The target is an OmpH family outer membrane protein from Acinetobacter.

Target sequence: MLAIGLSMTTAAFAEKYAVVDMQKAATDTNYMKAQKASLDAALKPQQQTHERLTKEITSLQNKAQAEGKNMKEADLRKLEQDYAAKMNAYNENAANMQKRVQTSLETINQTLGPKIEQVVENLRKQGGYSMVIDRKAVVSYDPSIDLTMQVTQQVNTVLK

Starting minibinder: MNPDDPDDPITERFLISMLQSNIAQHEGLRKSPARDSPRIRRELARLAANIEKLKQLLRVFGS

The predicted pose of the binder on its target:
């Protein structure tokens, strides 16, 4: 008859890890979806300006190609001035759009980042995990340790 | 681009369109006989800066 007390030492104490796709967890939140929808609505005027200026710039380029060699110097100079003015307006619109997107990202990071970090730490403790690893740092893992959906669901309960 | 589609992610499509337009304009100006003038060099620099910023934004908003 064998004393069985030693079998306890072989099974008990492996490190327990989880994986979270932090980008996917953030992207799938209701907060992120709402912020992207708000940004899309705010950018509509700049999108319309972009489309109009793109057409006008293309038209001036086509005119220069078709007629440029036969234009008087004064008319060619006017064409170049009109092109420069449209390019300046195009670049201003692009700068304004980039600023609005960047400001939105900063607000999202300040709000959503801390909430995701809190939720991940809570799930780590609840599951008895010693570490939670971002998906980007993992080559391969068993899907049973993937907490990404749970992170999104928990964030949705505390942040609208 | 379909800006009227309510399910279409307008911001990402807009960023892609802007990037493509800036690249095309930059390449067109680089081939200009006047490309060495101070005015054209400033516009090339402006377009290059826009291209880099748009690439950065697309890394965040894109798939």
């Amino acid at each position: 008859m064998l004393a069985i007390g030693l079998s306890m030492t072989t099974a008990a104490f492996a490190e327990k890890y989880a994986v979270v796709d932090m980008q996917k967890a953030a992207t799938d939140t209701n907060y992120m979806k709402a912020q992207k929808a708000s940004l899309d609505a705010a950018l509509k005027p700049q999108q319309q300006t972009h489309e109009r200026l793109t057409k006008e710039i293309t038209s001036l380029q086509n005119k220069a190609q078709a007629e440029g060699k036969n234009m008087k110097e004064a008319d060619l100079r006017k064409l170049e001035q009109d092109y420069a003015a449209k390019m300046n307006a195009y670049n201003e619109n692009a700068a304004n759009m980039q600023k609005r997107v960047q400001t939105s990202l900063e607000t999202i990071n300040q709000t959503l980042g801390p909430k995701i970090e809190q939720v991940v730490e809570n799930l780590r403790k609840q599951g008895g995990y010693s570490m939670v690893i971002d998906r980007k740092a993992v080559v391969s893992y068993d899907p049973s340790i993937d907490l990404t959906m749970q992170v999104t669901q928990q964030v949705n309960t505390v942040l609208k | 681009m379909n800006p009227d589609d309510p399910d279409d992610p307008i911001t990402e499509r807009f960023l892609i369109s802007m990037l493509q337009s800036n690249i095309a304009q930059h390449e067109g100006l680089r081939k200009s006989p006047a490309r060495d003038s101070p005015r054209i060099r400033r516009e090339l620099a402006r377009l290059a800066a826009n291209i880099e910023k748009l690439k950065q934004l697309l890394r965040v908003f894109g798939s």

None of these binders has been made or assayed; all structures and outcomes are computed.

Q: In helix 2, binder Phe61 rests against target Lys36, Leu39, Val101 and Leu105. Tell me what F61W does to predicted affinity.

A: Lowers it, and the starting design remains the parent, the best so far. No reliable binding arrangement emerges, perhaps because the larger indole crowds this site.

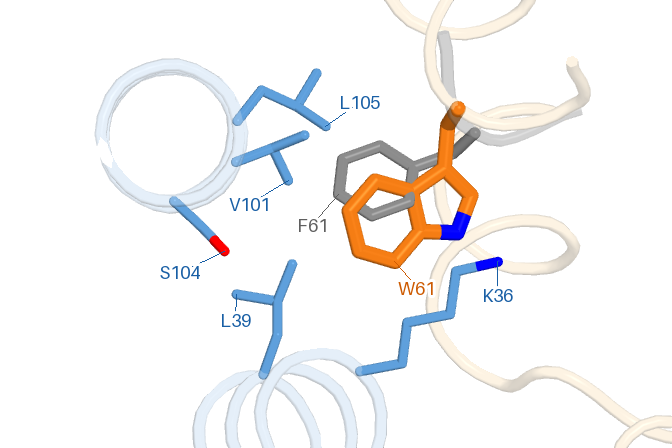
F61W is shown with the old side chain gray, the new one orange, and target Lys36, Leu39, Val101, Ser104 and Leu105 blue. Here and below, any dashes link polar atoms that lie close in one sampled model; some don't hold up in repeat predictions, and the text doesn't count them.

Q: Binder Val60 touches target Leu105. Could you estimate whether V60I strengthens, weakens or preserves binding?

A: Strengthens it greatly, by this estimate, and the mutation is kept. Ile60 retains Leu105 and adds a backbone hydrogen bond with target Lys36. The binder shifts: its Ile10 reaches target Leu43, its Thr11 meets Val101, and its Arg13 forms a salt bridge with Glu51, while its Phe14 and Met18 lose some contacts. The gain may reflect this repositioning.

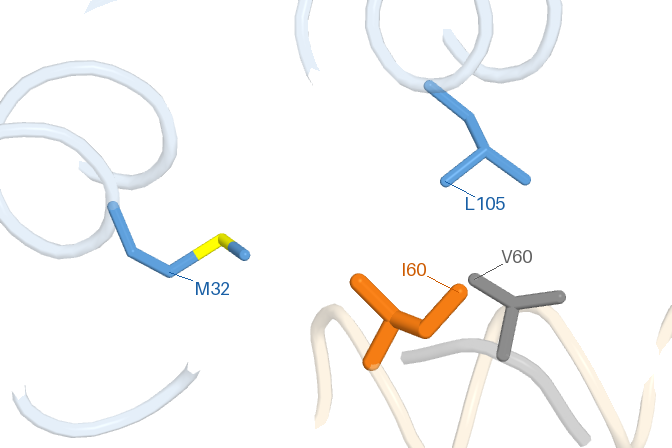
V60I appears beside target Met32 and Leu105.

Q: Binder Phe61 now also reaches target Ile108. Does F61M leave predicted affinity intact?

A: No, it drops sharply, and the parent stays. Met61 touches only target Leu105, and the binder shifts again. A flexible chain probably cannot fill the space as the ring does.

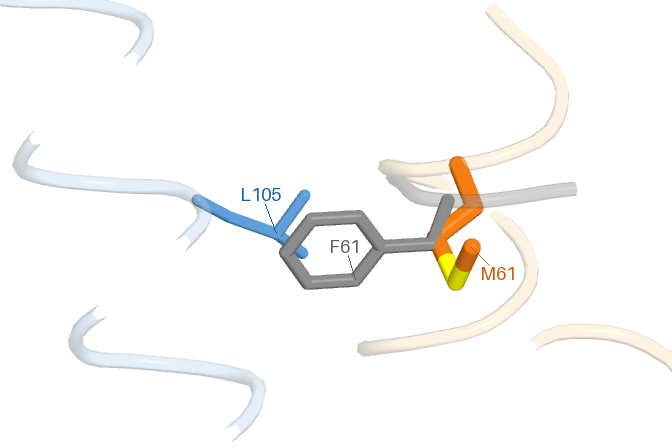
F61M is drawn with target Leu105.

Q: Consider D4N, at a binder loop position with no lasting target contact. Does it raise, lower or preserve predicted binding?

A: Roughly preserves it, and the parent stays. Asn4 finds no steady partner either, suggesting that the charge here matters little.

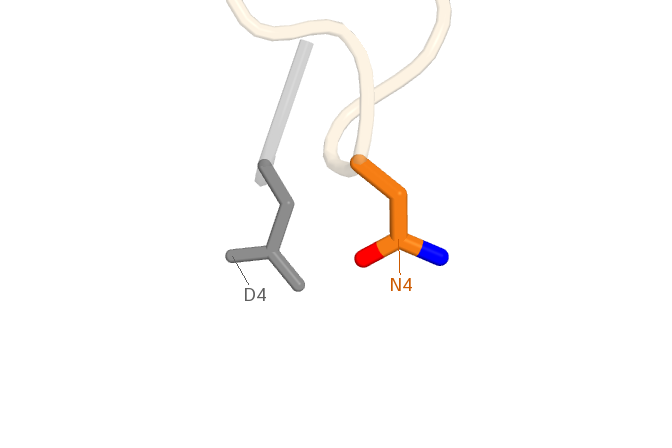
D4N is shown with no target residue close enough to draw.

Q: Binder loop residue Asp8 grazes target Asp40. In helix 1, Phe14 contacts target His50, Ala94, Met97 and Gln98, and Leu15 contacts target Val101. Tell me what D8N, F14S and L15M together do to predicted affinity.

A: They lower it greatly and are discarded. The binder has no dependable placement. Losing the aromatic ring is a plausible cause, though this round cannot separate the mutations.

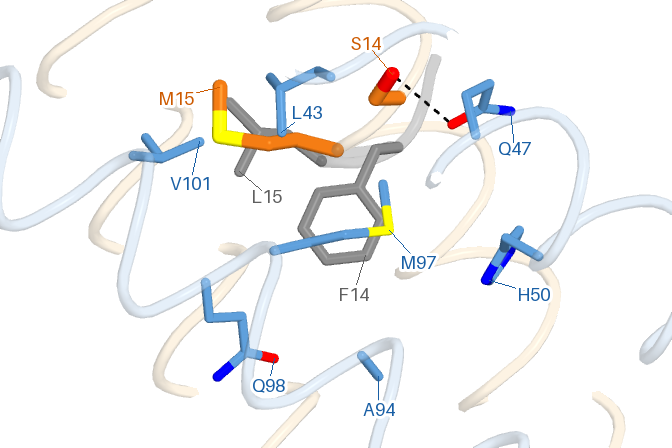
F14S and L15M appear near target His50, Ala94, Met97, Gln98 and Val101.

Q: In helix 2, binder Lys53 only brushes target Gln98 and Gln102. Would you expect K53L to strengthen, weaken or preserve binding?

A: Weaken it greatly, by this estimate, so Lys53 stays. No convincing complex emerges. Leucine may suit these polar neighbors poorly, but such light contacts hardly explain so large a loss.

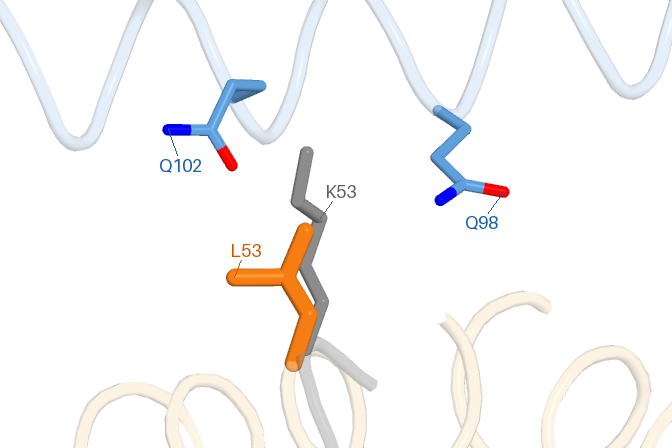
K53L is shown beside target Gln98 and Gln102.

Q: Binder Asp4 and Gln56, the latter in helix 2, lack steady partners, while Lys53 skims the same target glutamines. Does combining D4E, K53N and Q56A leave predicted affinity intact?

A: No, it falls steeply, and none is kept. The binder's placement is uncertain. The previous round makes position 53 a suspect, without clearing the others.

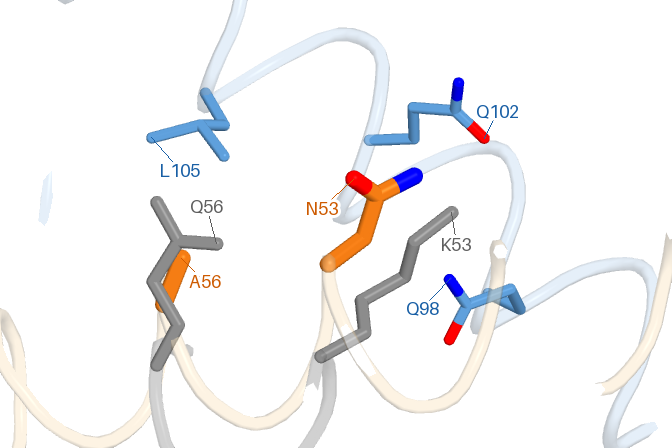
K53N and Q56A appear with target Gln98, Gln102 and Leu105.

Q: Consider F61P, replacing the binder ring that lies among target Lys36, Leu39, Val101, Leu105 and Ile108. Does it raise, lower or preserve predicted binding?

A: Lowers it greatly, so Phe61 stays. No clear binding mode remains. Proline likely sacrifices hydrophobic contact and, lacking a backbone NH, may disturb the helix end.

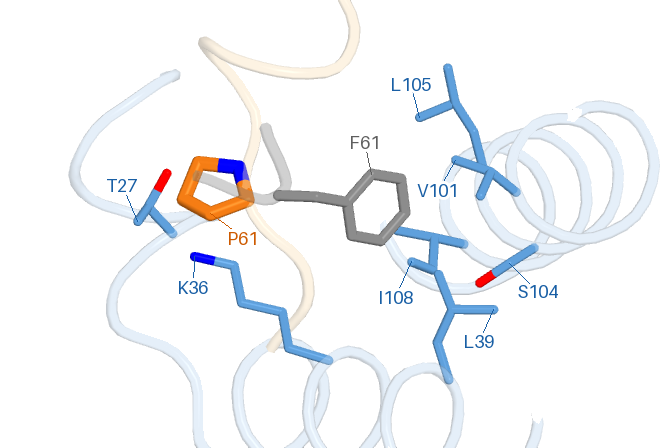
F61P is drawn among target Lys36, Leu39, Val101, Leu105 and Ile108.

Q: In helix 1, binder Ile10 contacts target Asp40, Leu43, Lys44 and Gln47. Its neighbor Thr11 touches target Leu39, Leu43 and Val101 and hydrogen-bonds to Asp40, while binder Phe61 occupies its usual site. Tell me what I10K, T11L and F61Q do to predicted affinity.

A: They lower it greatly and are dropped. The binder cannot be placed reliably. Each changes the chemistry of a well-connected residue, so any could be responsible.

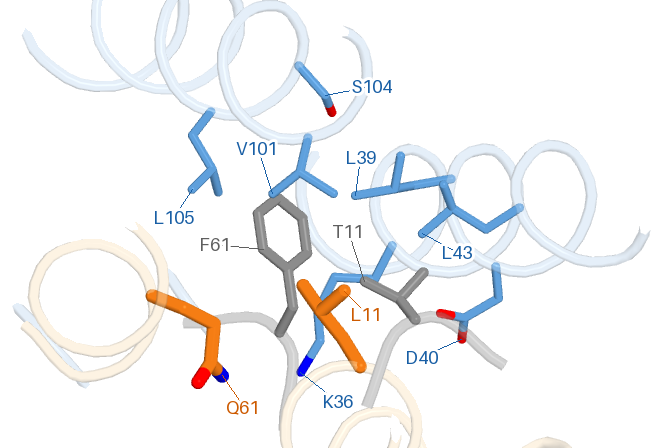
T11L and F61Q appear with target Leu39, Asp40, Leu43, Val101 and Leu105.

Q: Binder Asp4 still has no steady target contact. What is your best estimate for D4W: does it strengthen, weaken or preserve binding?

A: Weakens it greatly, by this estimate, and the parent stands. No trustworthy complex emerges, which the old contacts do not explain. Since asparagine is tolerated, tryptophan's bulk or hydrophobicity may upset the loop.

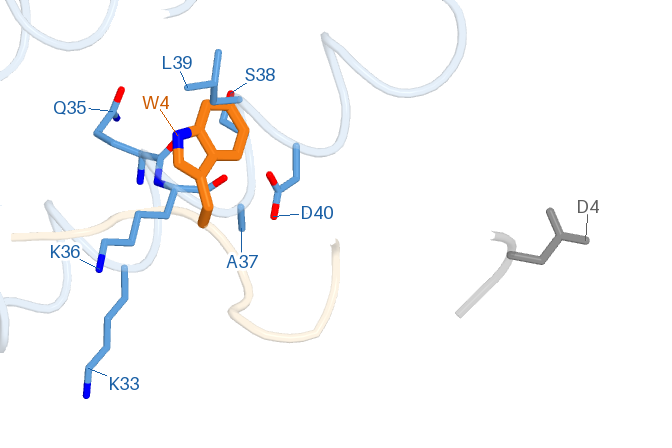
D4W is shown near target Lys33, Lys36, Ala37 and Asp40.

Q: Binder Thr11 makes backbone and side-chain hydrogen bonds with target Asp40, amid hydrophobic contacts. Does T11I alone leave predicted affinity intact?

A: No, it drops sharply, so Thr11 stays. The binding arrangement becomes uncertain. Isoleucine keeps the branching but is larger and lacks the hydroxyl, which probably anchors this position to Asp40.

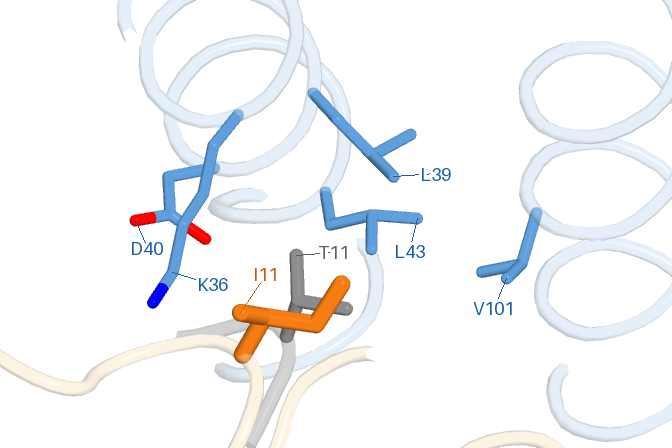
T11I appears among target Leu39, Asp40, Leu43 and Val101.

Q: Consider P9S, where the binder's loop proline grazes target Asp40. Does it raise, lower or preserve predicted binding?

A: Raises it, and this variant becomes the parent. Ser9 also just grazes Asp40, so contacts do not explain the gain. A more flexible loop might help helix 1 settle.

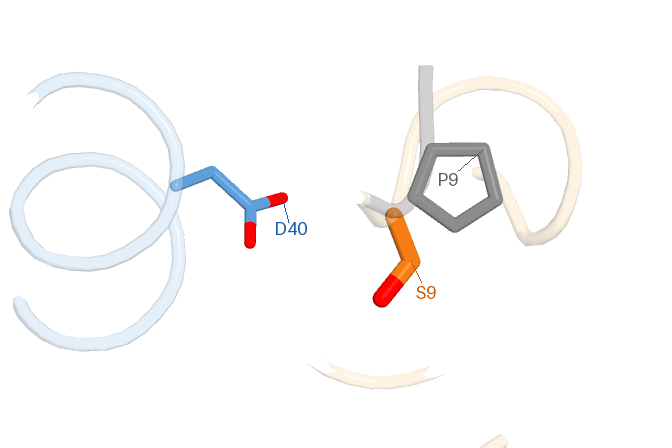
P9S is drawn beside target Asp40.

Q: Binder Lys53 now brushes only target Gln102, and binder Gln56 has no steady partner. Binder Ile60 touches target Leu105 and has a backbone hydrogen bond with Lys36. Tell me what K53E, Q56R and I60V do to predicted affinity.

A: They raise it, and all carry forward. Glu53 hydrogen-bonds to target Gln102, Arg56 skims target Leu105, and Val60 keeps isoleucine's contacts while adding target Met32. The new hydrogen bond may help, but no mutation is isolated. Isoleucine at 60 is apparently unnecessary in this setting.

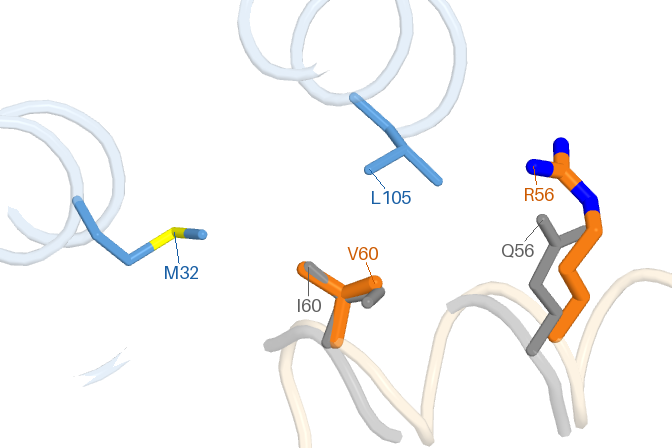
I60V and Q56R appear with target Met32 and Leu105.

Q: In helix 1, binder Ser17 hydrogen-bonds to target His50. Could you estimate whether S17D strengthens, weakens or preserves binding?

A: Roughly preserves it, by this estimate, and Ser17 stays. Asp17 only brushes His50, suggesting that the hydrogen bond contributes little.

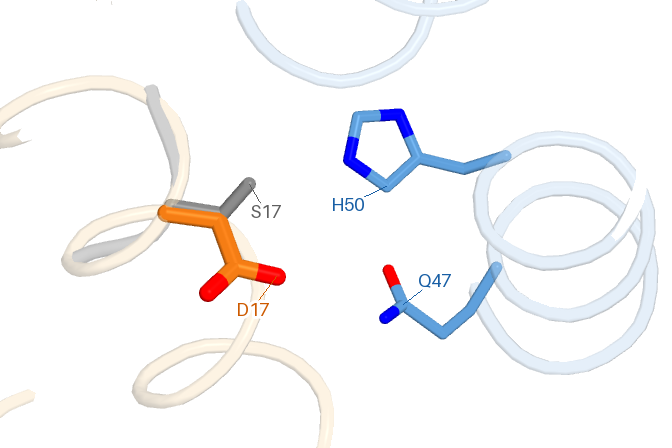
S17D is shown beside target Gln47 and His50.

Q: Binder Ile10 lies against target Asp40, Leu43, Lys44 and Gln47, with a backbone hydrogen bond to Asp40. Binder Glu53 bonds to target Gln102, and Arg56 skims target Leu105. Do I10L, E53V and R56A leave predicted affinity intact?

A: No, it falls steeply, and all are discarded. No reliable complex emerges. A hydrophobic residue at 53 echoes K53L, though the altered shape at 10 or the lost arginine could also matter.

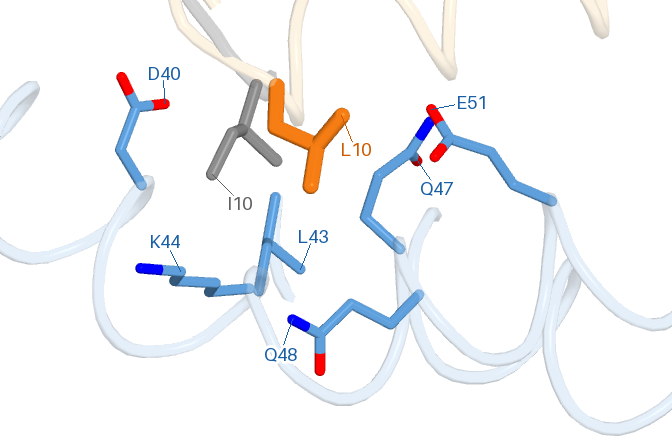
I10L appears with target Asp40, Leu43, Lys44 and Gln47.

Q: Consider M18Q in helix 1, where the binder's methionine touches target Ala94. Does it raise, lower or preserve predicted binding?

A: Roughly preserves it, leaving the parent unchanged. Gln18 lightly touches target His50, Tyr90 and Ala94, as might be expected at a tolerant edge of the interface.

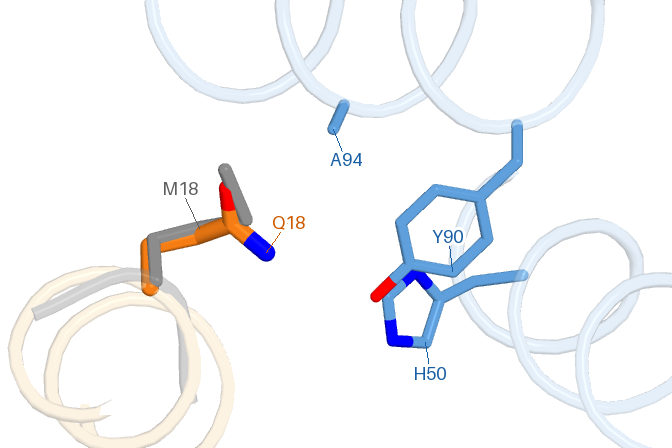
M18Q is drawn with target His50, Tyr90 and Ala94.

Q: Binder Phe14 rests on target His50, Ala94, Met97 and Gln98. In binder helix 2, Asn50 hydrogen-bonds to target Gln98, and Arg59 has a backbone hydrogen bond with target Gln23. Tell me what F14I, N50D and R59H do to predicted affinity.

A: They lower it greatly, and none is kept. The binder has no convincing placement. Losing Phe14 is again a plausible cause, but again other mutations accompany it.

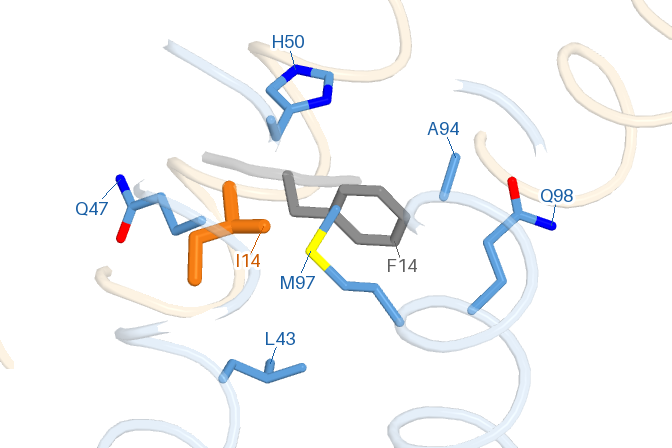
F14I appears among target His50, Ala94, Met97 and Gln98.

Q: Which design is best overall?

A: The parent carrying P9S, K53E and Q56R, with position 60 back at valine. It is predicted to bind far better than the start, and its interface is modelled with confidence.

Final sequence: MNPDDPDDSITERFLISMLQSNIAQHEGLRKSPARDSPRIRRELARLAANIEELKRLLRVFGS

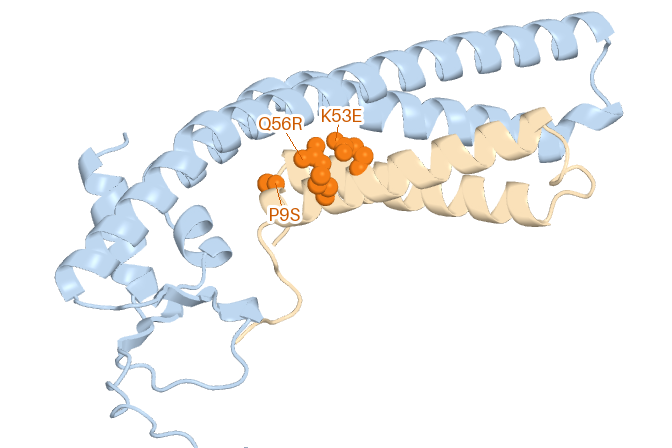
The whole complex shows the target pale blue, the binder pale orange and side chains that differ from the start as orange spheres.

Q: What does this target want from a binder?

A: The predictions favor two helices covering the hydrophobic surface around target Leu39, Leu43, Val101 and Leu105, with polar partners alongside. Binder position 61 favors phenylalanine over tryptophan, methionine or proline. Position 11 favors threonine, probably because it combines hydrophobic contact with hydrogen bonding to target Asp40. Binder Ile10, Phe14 and Leu57 also carry the modelled interface, though none is varied alone.

At binder position 53, the predictions favor a long, charged side chain near target Gln102, with glutamate in the best design. Serine is preferred to proline at 9, and 60 takes valine or isoleucine depending on context. Positions 17 and 18 tolerate the polar replacements tried. The changes to avoid, by these predictions, are replacing Phe61, removing the hydroxyl at 11, making 53 hydrophobic and putting tryptophan at loop position 4.